A tryptophan on one of the helices is the most distinctive residue of this site on the target, a NIPSNAP domain-containing protein from the Nitrospinae/Tectomicrobia group. An 85-residue minibinder was mutated against it. All structures were predicted, and effects on binding were inferred from the scores of their interfaces rather than measured.

Target sequence: MLYSLRTHHVAPGKMDDFHKLRREALPFFEKHGIRVVGYWKTEIGPSPCVVSLTAFQDWAHYEKAQGSLVADPEFKKLMGRFQGLSLRTETVILRPTDYSPLQ

Starting binder sequence: MKLELINRMPVLLEGKDLVAAIDVYRLKVNGKNAYYVIMDYYELNAEDPEIIETDKFFVLSQEALFAMLRKNGVRYPEMQIEYPF

In the starting model, binder L12, V19 and L44 gathered around that tryptophan, W59. The binder's first strand paired with the target strand carrying T89 and T91, while its C-terminal residues lay mainly against target helices. Each variant was made from, and compared with, the parent sequence, meaning the best design up to that point.

Y76→N + P84→F was predicted to be harmless but brought no gain, so the parent sequence was kept. In the binder's loops, the smaller N76 still touched target V70 but no longer G67, while F84 extended proline's contact with target T89 to R6 and H8. The large ring was evidently accommodated, although its wider reach gave the pair no net advantage.

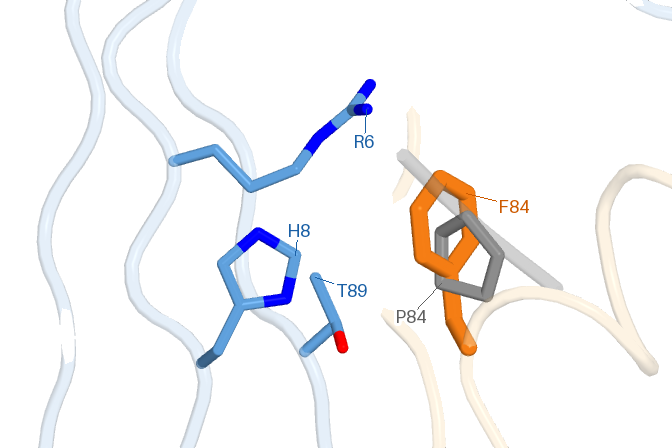
P84→F is shown with target R6, H8 and T89, with the old side chain gray, the new one orange and target residues blue, as in all close-ups. Here and below, any dashes link polar atoms that lie close in one sampled model; the discussion ignores those that don't recur across predictions.

With R8→S + I38→T + Q80→F, predicted affinity increased greatly, and this variant became the parent sequence. S8, on the binder's first strand, preserved arginine's backbone hydrogen bonds with target T89 and T91 and its contact with E90, as expected for a pairing that needs no long side chain. Binder positions 38 and 80 had no persistent target contact before or after. Nearby, binder M9 gained target T91, and binder M79 shifted from target F75 and M79 to Q66. The binder may have settled differently, but no single mutation could be credited.

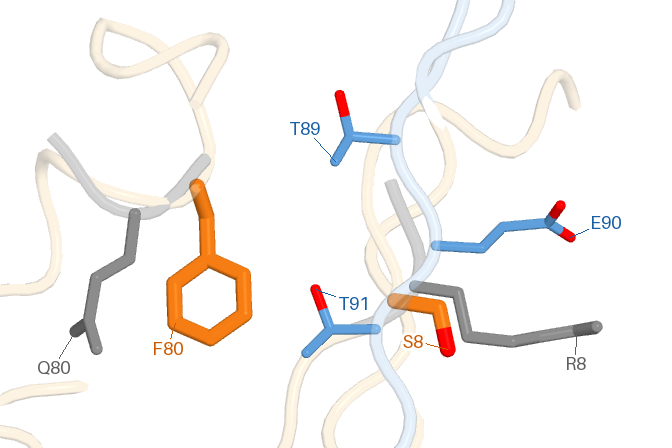
R8→S and Q80→F are shown with target T89, E90 and T91.

N45→D + Y76→N strengthened the modelled interaction, and both mutations were carried forward. At binder loop position 45, a hydrogen bond to target R95 became a salt bridge, aspartate supplying a negative charge opposite the arginine. N76 again kept target V70 and gave up G67. Since Y76→N had earlier been part of a neutral pair, the salt bridge was the likelier source of the gain, though it was not tested alone.

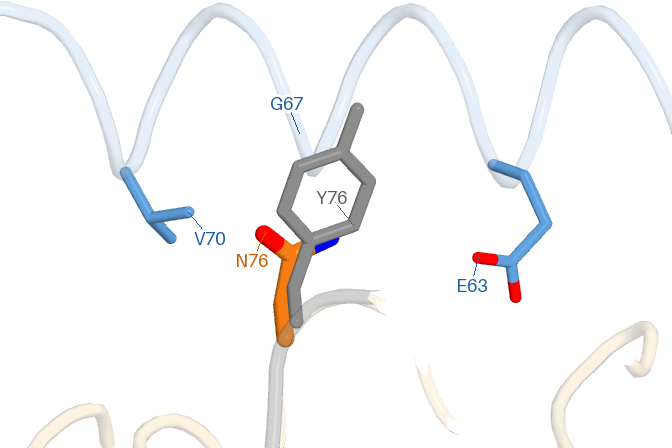
Y76→N is shown with target E63, G67 and V70.

L5→V + P10→V + V11→I was far inferior by the score and was discarded. All three lay on the binder's first strand. L5 had rested against target R88 and E90, whereas the shorter valine only grazed L87 and R88. P10 had fitted among target W59, T91 and I93, with a backbone hydrogen bond to Y62; valine kept all of these except T91. I11 lost the marginal contacts of V11. Binder S8 also lost its backbone pairing with T91, though another hydrogen bond formed there, suggesting a disturbed strand alignment.

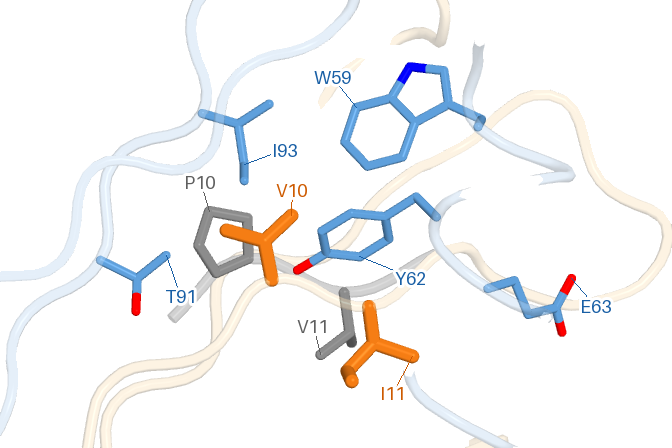
P10→V and V11→I are shown with target W59, Y62, E63, T91 and I93.

Predicted affinity was much lower for P10→W + N76→T. The binder could not be placed reliably, so the new contacts were unknown. Tryptophan may have been too bulky for the space that proline occupied between target W59, T91 and I93, although an effect of threonine at the loop position facing target V70 could not be excluded.

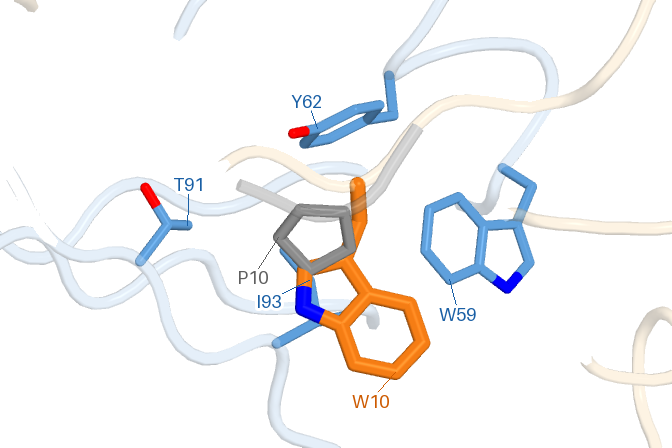
P10→W is shown with target W59, Y62, T91 and I93.

P10→W + M79→T was predicted to be very harmful, and again the binding arrangement was uncertain. Threonine shortened a residue on the binder's second helix that had reached target Q66 and V70. The tryptophan shared with the previous variant was the more obvious suspect, consistent with limited room at binder position 10.

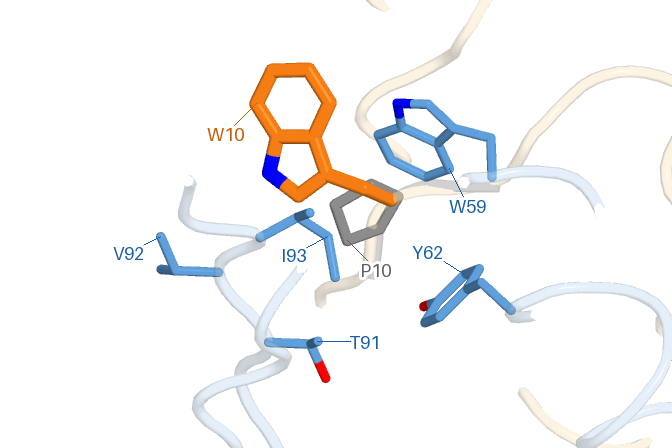
P10→W is shown with target W59, Y62, T91, V92 and I93, with the variant laid onto the earlier design's pose.

The modelled interaction became weaker with L5→P + L44→I + N76→R. P5 only brushed target R88, where leucine had covered both R88 and E90; proline also lacks the amide hydrogen that strands use for pairing. I44 still met target W59, and R76 touched target G67 instead of V70. Binder E4 now contacted target R88 but also approached E90, a like charge. Any of these changes could have contributed.

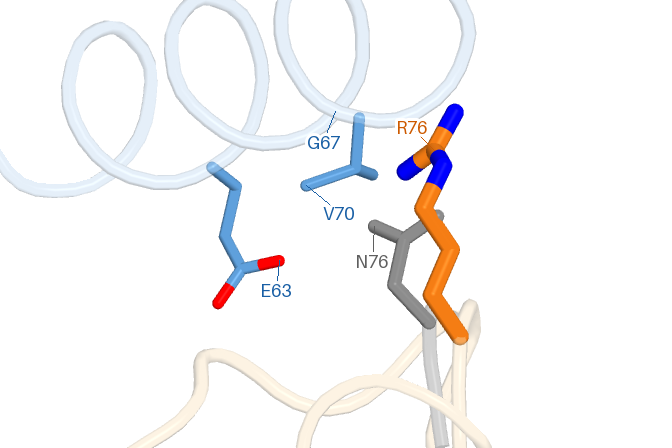
N76→R is shown with target E63, G67 and V70.

For M9→Y + P84→A, predicted affinity decreased sharply. On the binder's first strand, Y9 left methionine's partner, target T91, to touch R6 and hydrogen-bond with Q66. A84 retained the backbone hydrogen bond to target H8 seen in the parent sequence but lost proline's contact with target M79. The new polar contact apparently did not make up for the lost packing or, possibly, the lost rigidity of proline.

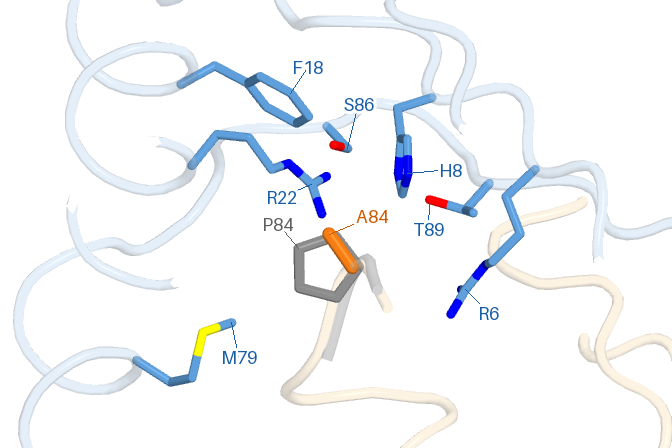
P84→A is shown with target R6, H8, F18, R22, M79, S86 and T89.

N76→L + Y83→I + F85→Q scored as far inferior to the parent sequence, and no dependable complex was obtained. In the parent sequence, binder N76 touched target V70, and Y83 lay against target V70, F75 and M79. The terminal F85 sat in a largely hydrophobic pocket formed by target L21, R22, A25, F29, F75 and M79, with its backbone hydrogen-bonded to R6. Polar glutamine would be expected to fill this pocket poorly, although its effect was not isolated.

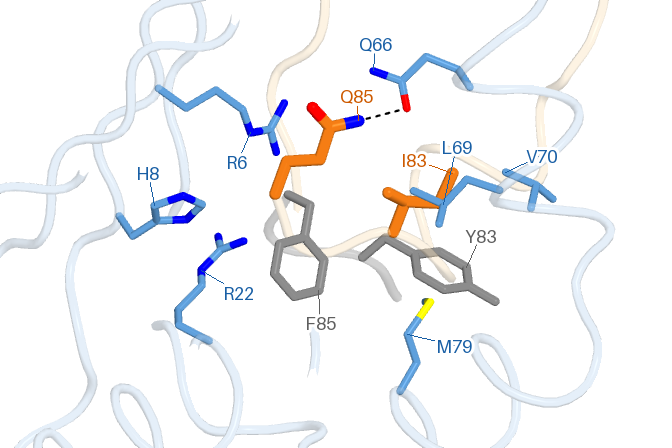
F85→Q and Y83→I are shown with target R6, H8, R22, Q66, L69, V70 and M79.

V19→A + L44→V lowered predicted affinity. Both binder residues, one on the second strand and one in a loop, still touched target W59, so the contacts alone did not explain the loss. Each had become smaller, however, and they probably covered the broad indole ring less completely.

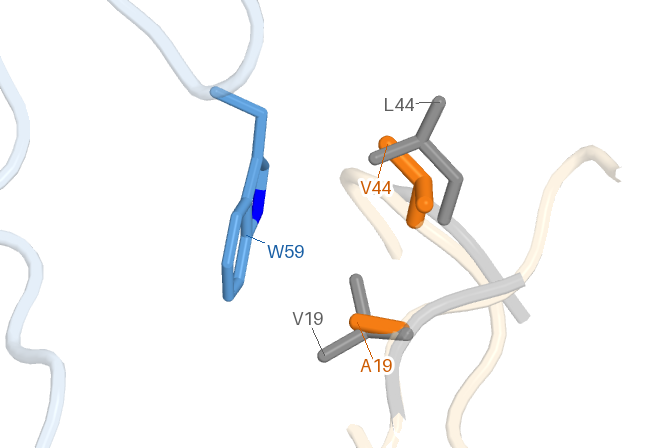
V19→A and L44→V are shown with target W59.

V19→I + Y83→V left predicted affinity essentially unchanged and was not adopted. The slightly larger I19 remained against target W59, while V83 gave up tyrosine's contacts with target V70, F75 and M79. Either the ring at binder position 83 contributed little, or isoleucine offset its removal.

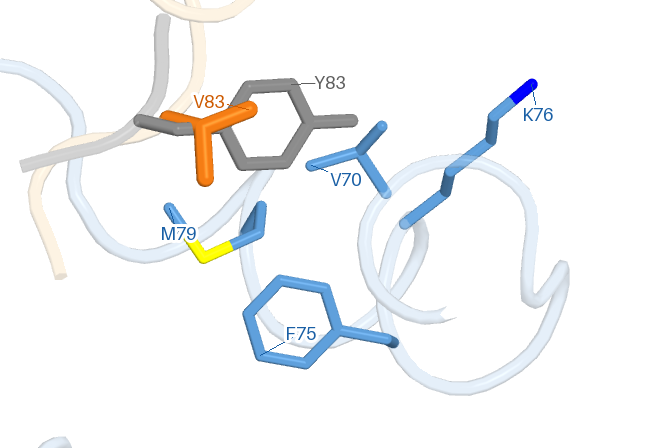
Y83→V is shown with target V70, F75, K76 and M79.

The modelled interaction was much weaker with L12→Y + V19→P. Y12 kept leucine's contacts with target W59 and E63, including the backbone hydrogen bond to E63, and P19 still touched W59. However, binder P10 and L44 both lost W59, and binder L5 lost target R88. A bulkier ring on the first strand, a proline within the second, or both may have distorted the surface around the tryptophan.

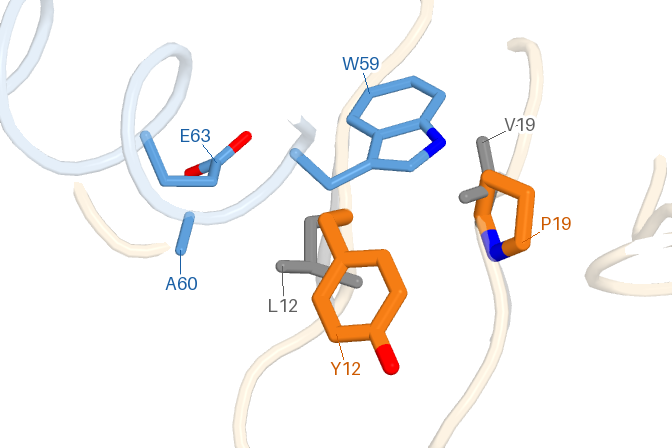
L12→Y and V19→P are shown with target W59, A60 and E63.

E4→R + P10→V + F85→Y was predicted to be strongly harmful. Binder R4 made only a glancing contact with target L87, where glutamate had made no lasting one. V10 again lost target T91, and binder L12 again lost its hydrogen bond to target E63. Y85 touched only target L69, having lost phenylalanine's pocket contacts and the backbone bond to R6. The added hydroxyl may have been unwelcome in that pocket, but P10→V could also account for the decline.

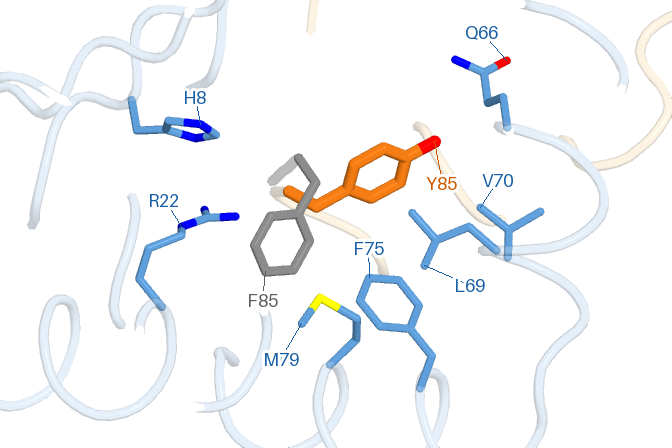
F85→Y is shown with target H8, R22, Q66, L69, V70, F75 and M79.

Predicted affinity fell steeply with V19→M + F85→R, for which the binder's position was unresolved. Methionine put a longer, flexible chain where valine had met target W59. Arginine brought a positive charge to the residue that had filled the hydrophobic pocket near target R6 and R22. This seemed the greater mismatch, in keeping with the other polar replacements of F85.

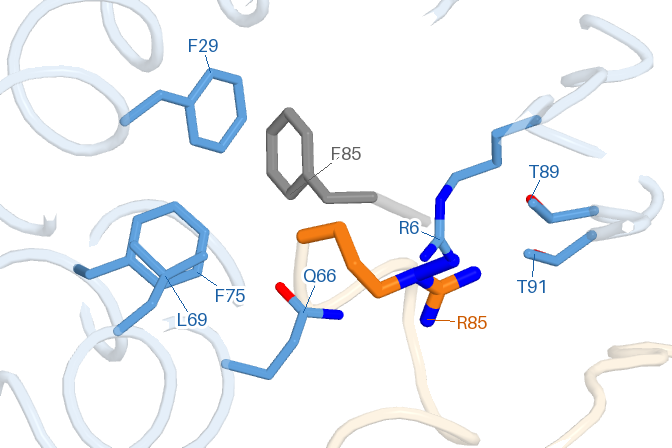
F85→R is shown with target R6, F29, Q66, L69, F75, T89 and T91.

N7→Y + P84→E was markedly inferior by the score. On the binder's first strand, Y7 lay more fully against target T89 than asparagine had. E84 hydrogen-bonded to the backbone of target L85 and S86, abandoning proline's contacts with target H8 and M79. Binder M9 also lost target T91. As with alanine, but unlike the tolerated phenylalanine in the starting background, a poorer nonpolar fit at position 84 may have contributed.

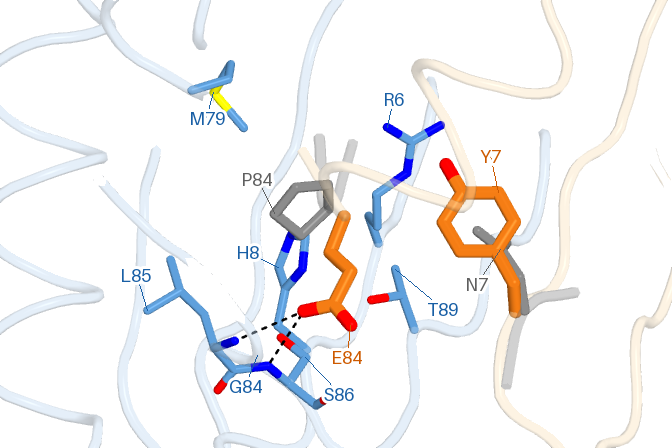
P84→E and N7→Y are shown with target R6, H8, M79, G84, L85, S86 and T89.

L12→Y + N76→D gave a much weaker modelled interaction, and the parent sequence was retained. Y12 touched target A60 as well as W59 and E63 but lost the backbone hydrogen bond to E63, and binder M9 lost target T91. D76 stayed against target V70, placing a charge beside a nonpolar side chain. Both variants containing Y12 fared badly, suggesting that leucine fitted better, although aspartate may have added to the loss.

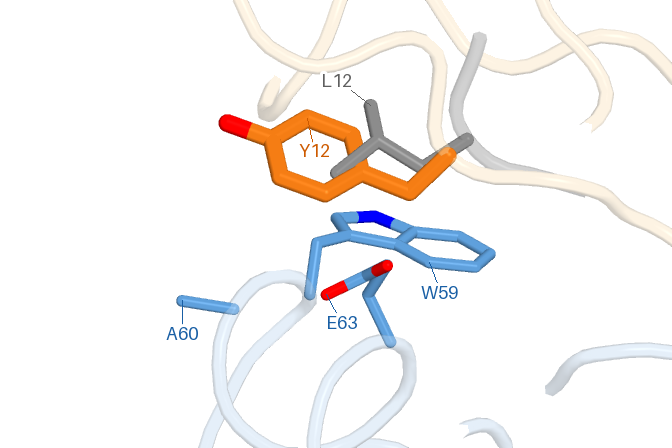
L12→Y is shown with target W59, A60 and E63.

The best design overall carried R8→S + I38→T + N45→D + Y76→N + Q80→F. It was far superior to the starting binder by the score, and its interface was predicted with confidence.

Final binder sequence: MKLELINSMPVLLEGKDLVAAIDVYRLKVNGKNAYYVTMDYYELDAEDPEIIETDKFFVLSQEALFAMLRKNGVRNPEMFIEYPF

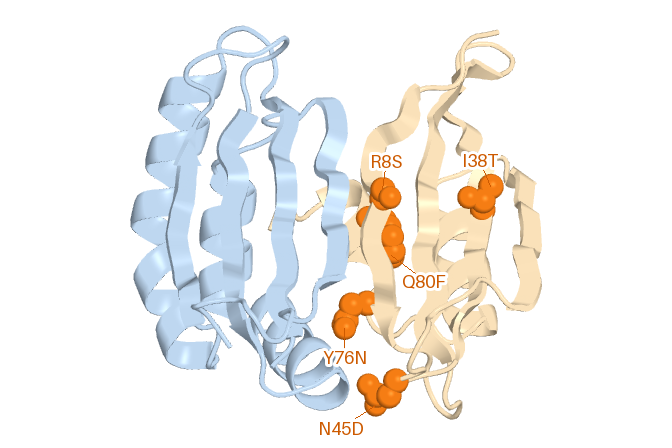
The final complex is shown with the target pale blue, the binder pale orange and the side chains that differ from the start as orange spheres.

Because mutations were always combined, the preferences at individual positions remained inferences. The predictions favored a binder strand paired through its backbone with target T89 and T91, with serine sufficient at position 8, leucine at 5, methionine at 9 and a compact proline at 10. Around target W59 they favored medium-sized aliphatic side chains: leucine at binder positions 12 and 44, and valine or isoleucine at 19. They also favored phenylalanine at binder position 85 for the hydrophobic pocket, preceded by proline or possibly another sizeable nonpolar residue, whereas tyrosine at 83 appeared replaceable. The best model paired binder D45 with target R95 and binder R75 with target E63, and placed binder N76 and M79 against target V70. The changes that the predictions argued against were polar or charged groups at binder position 85, large rings at 10 or 12, new prolines within the strands, and smaller side chains around W59.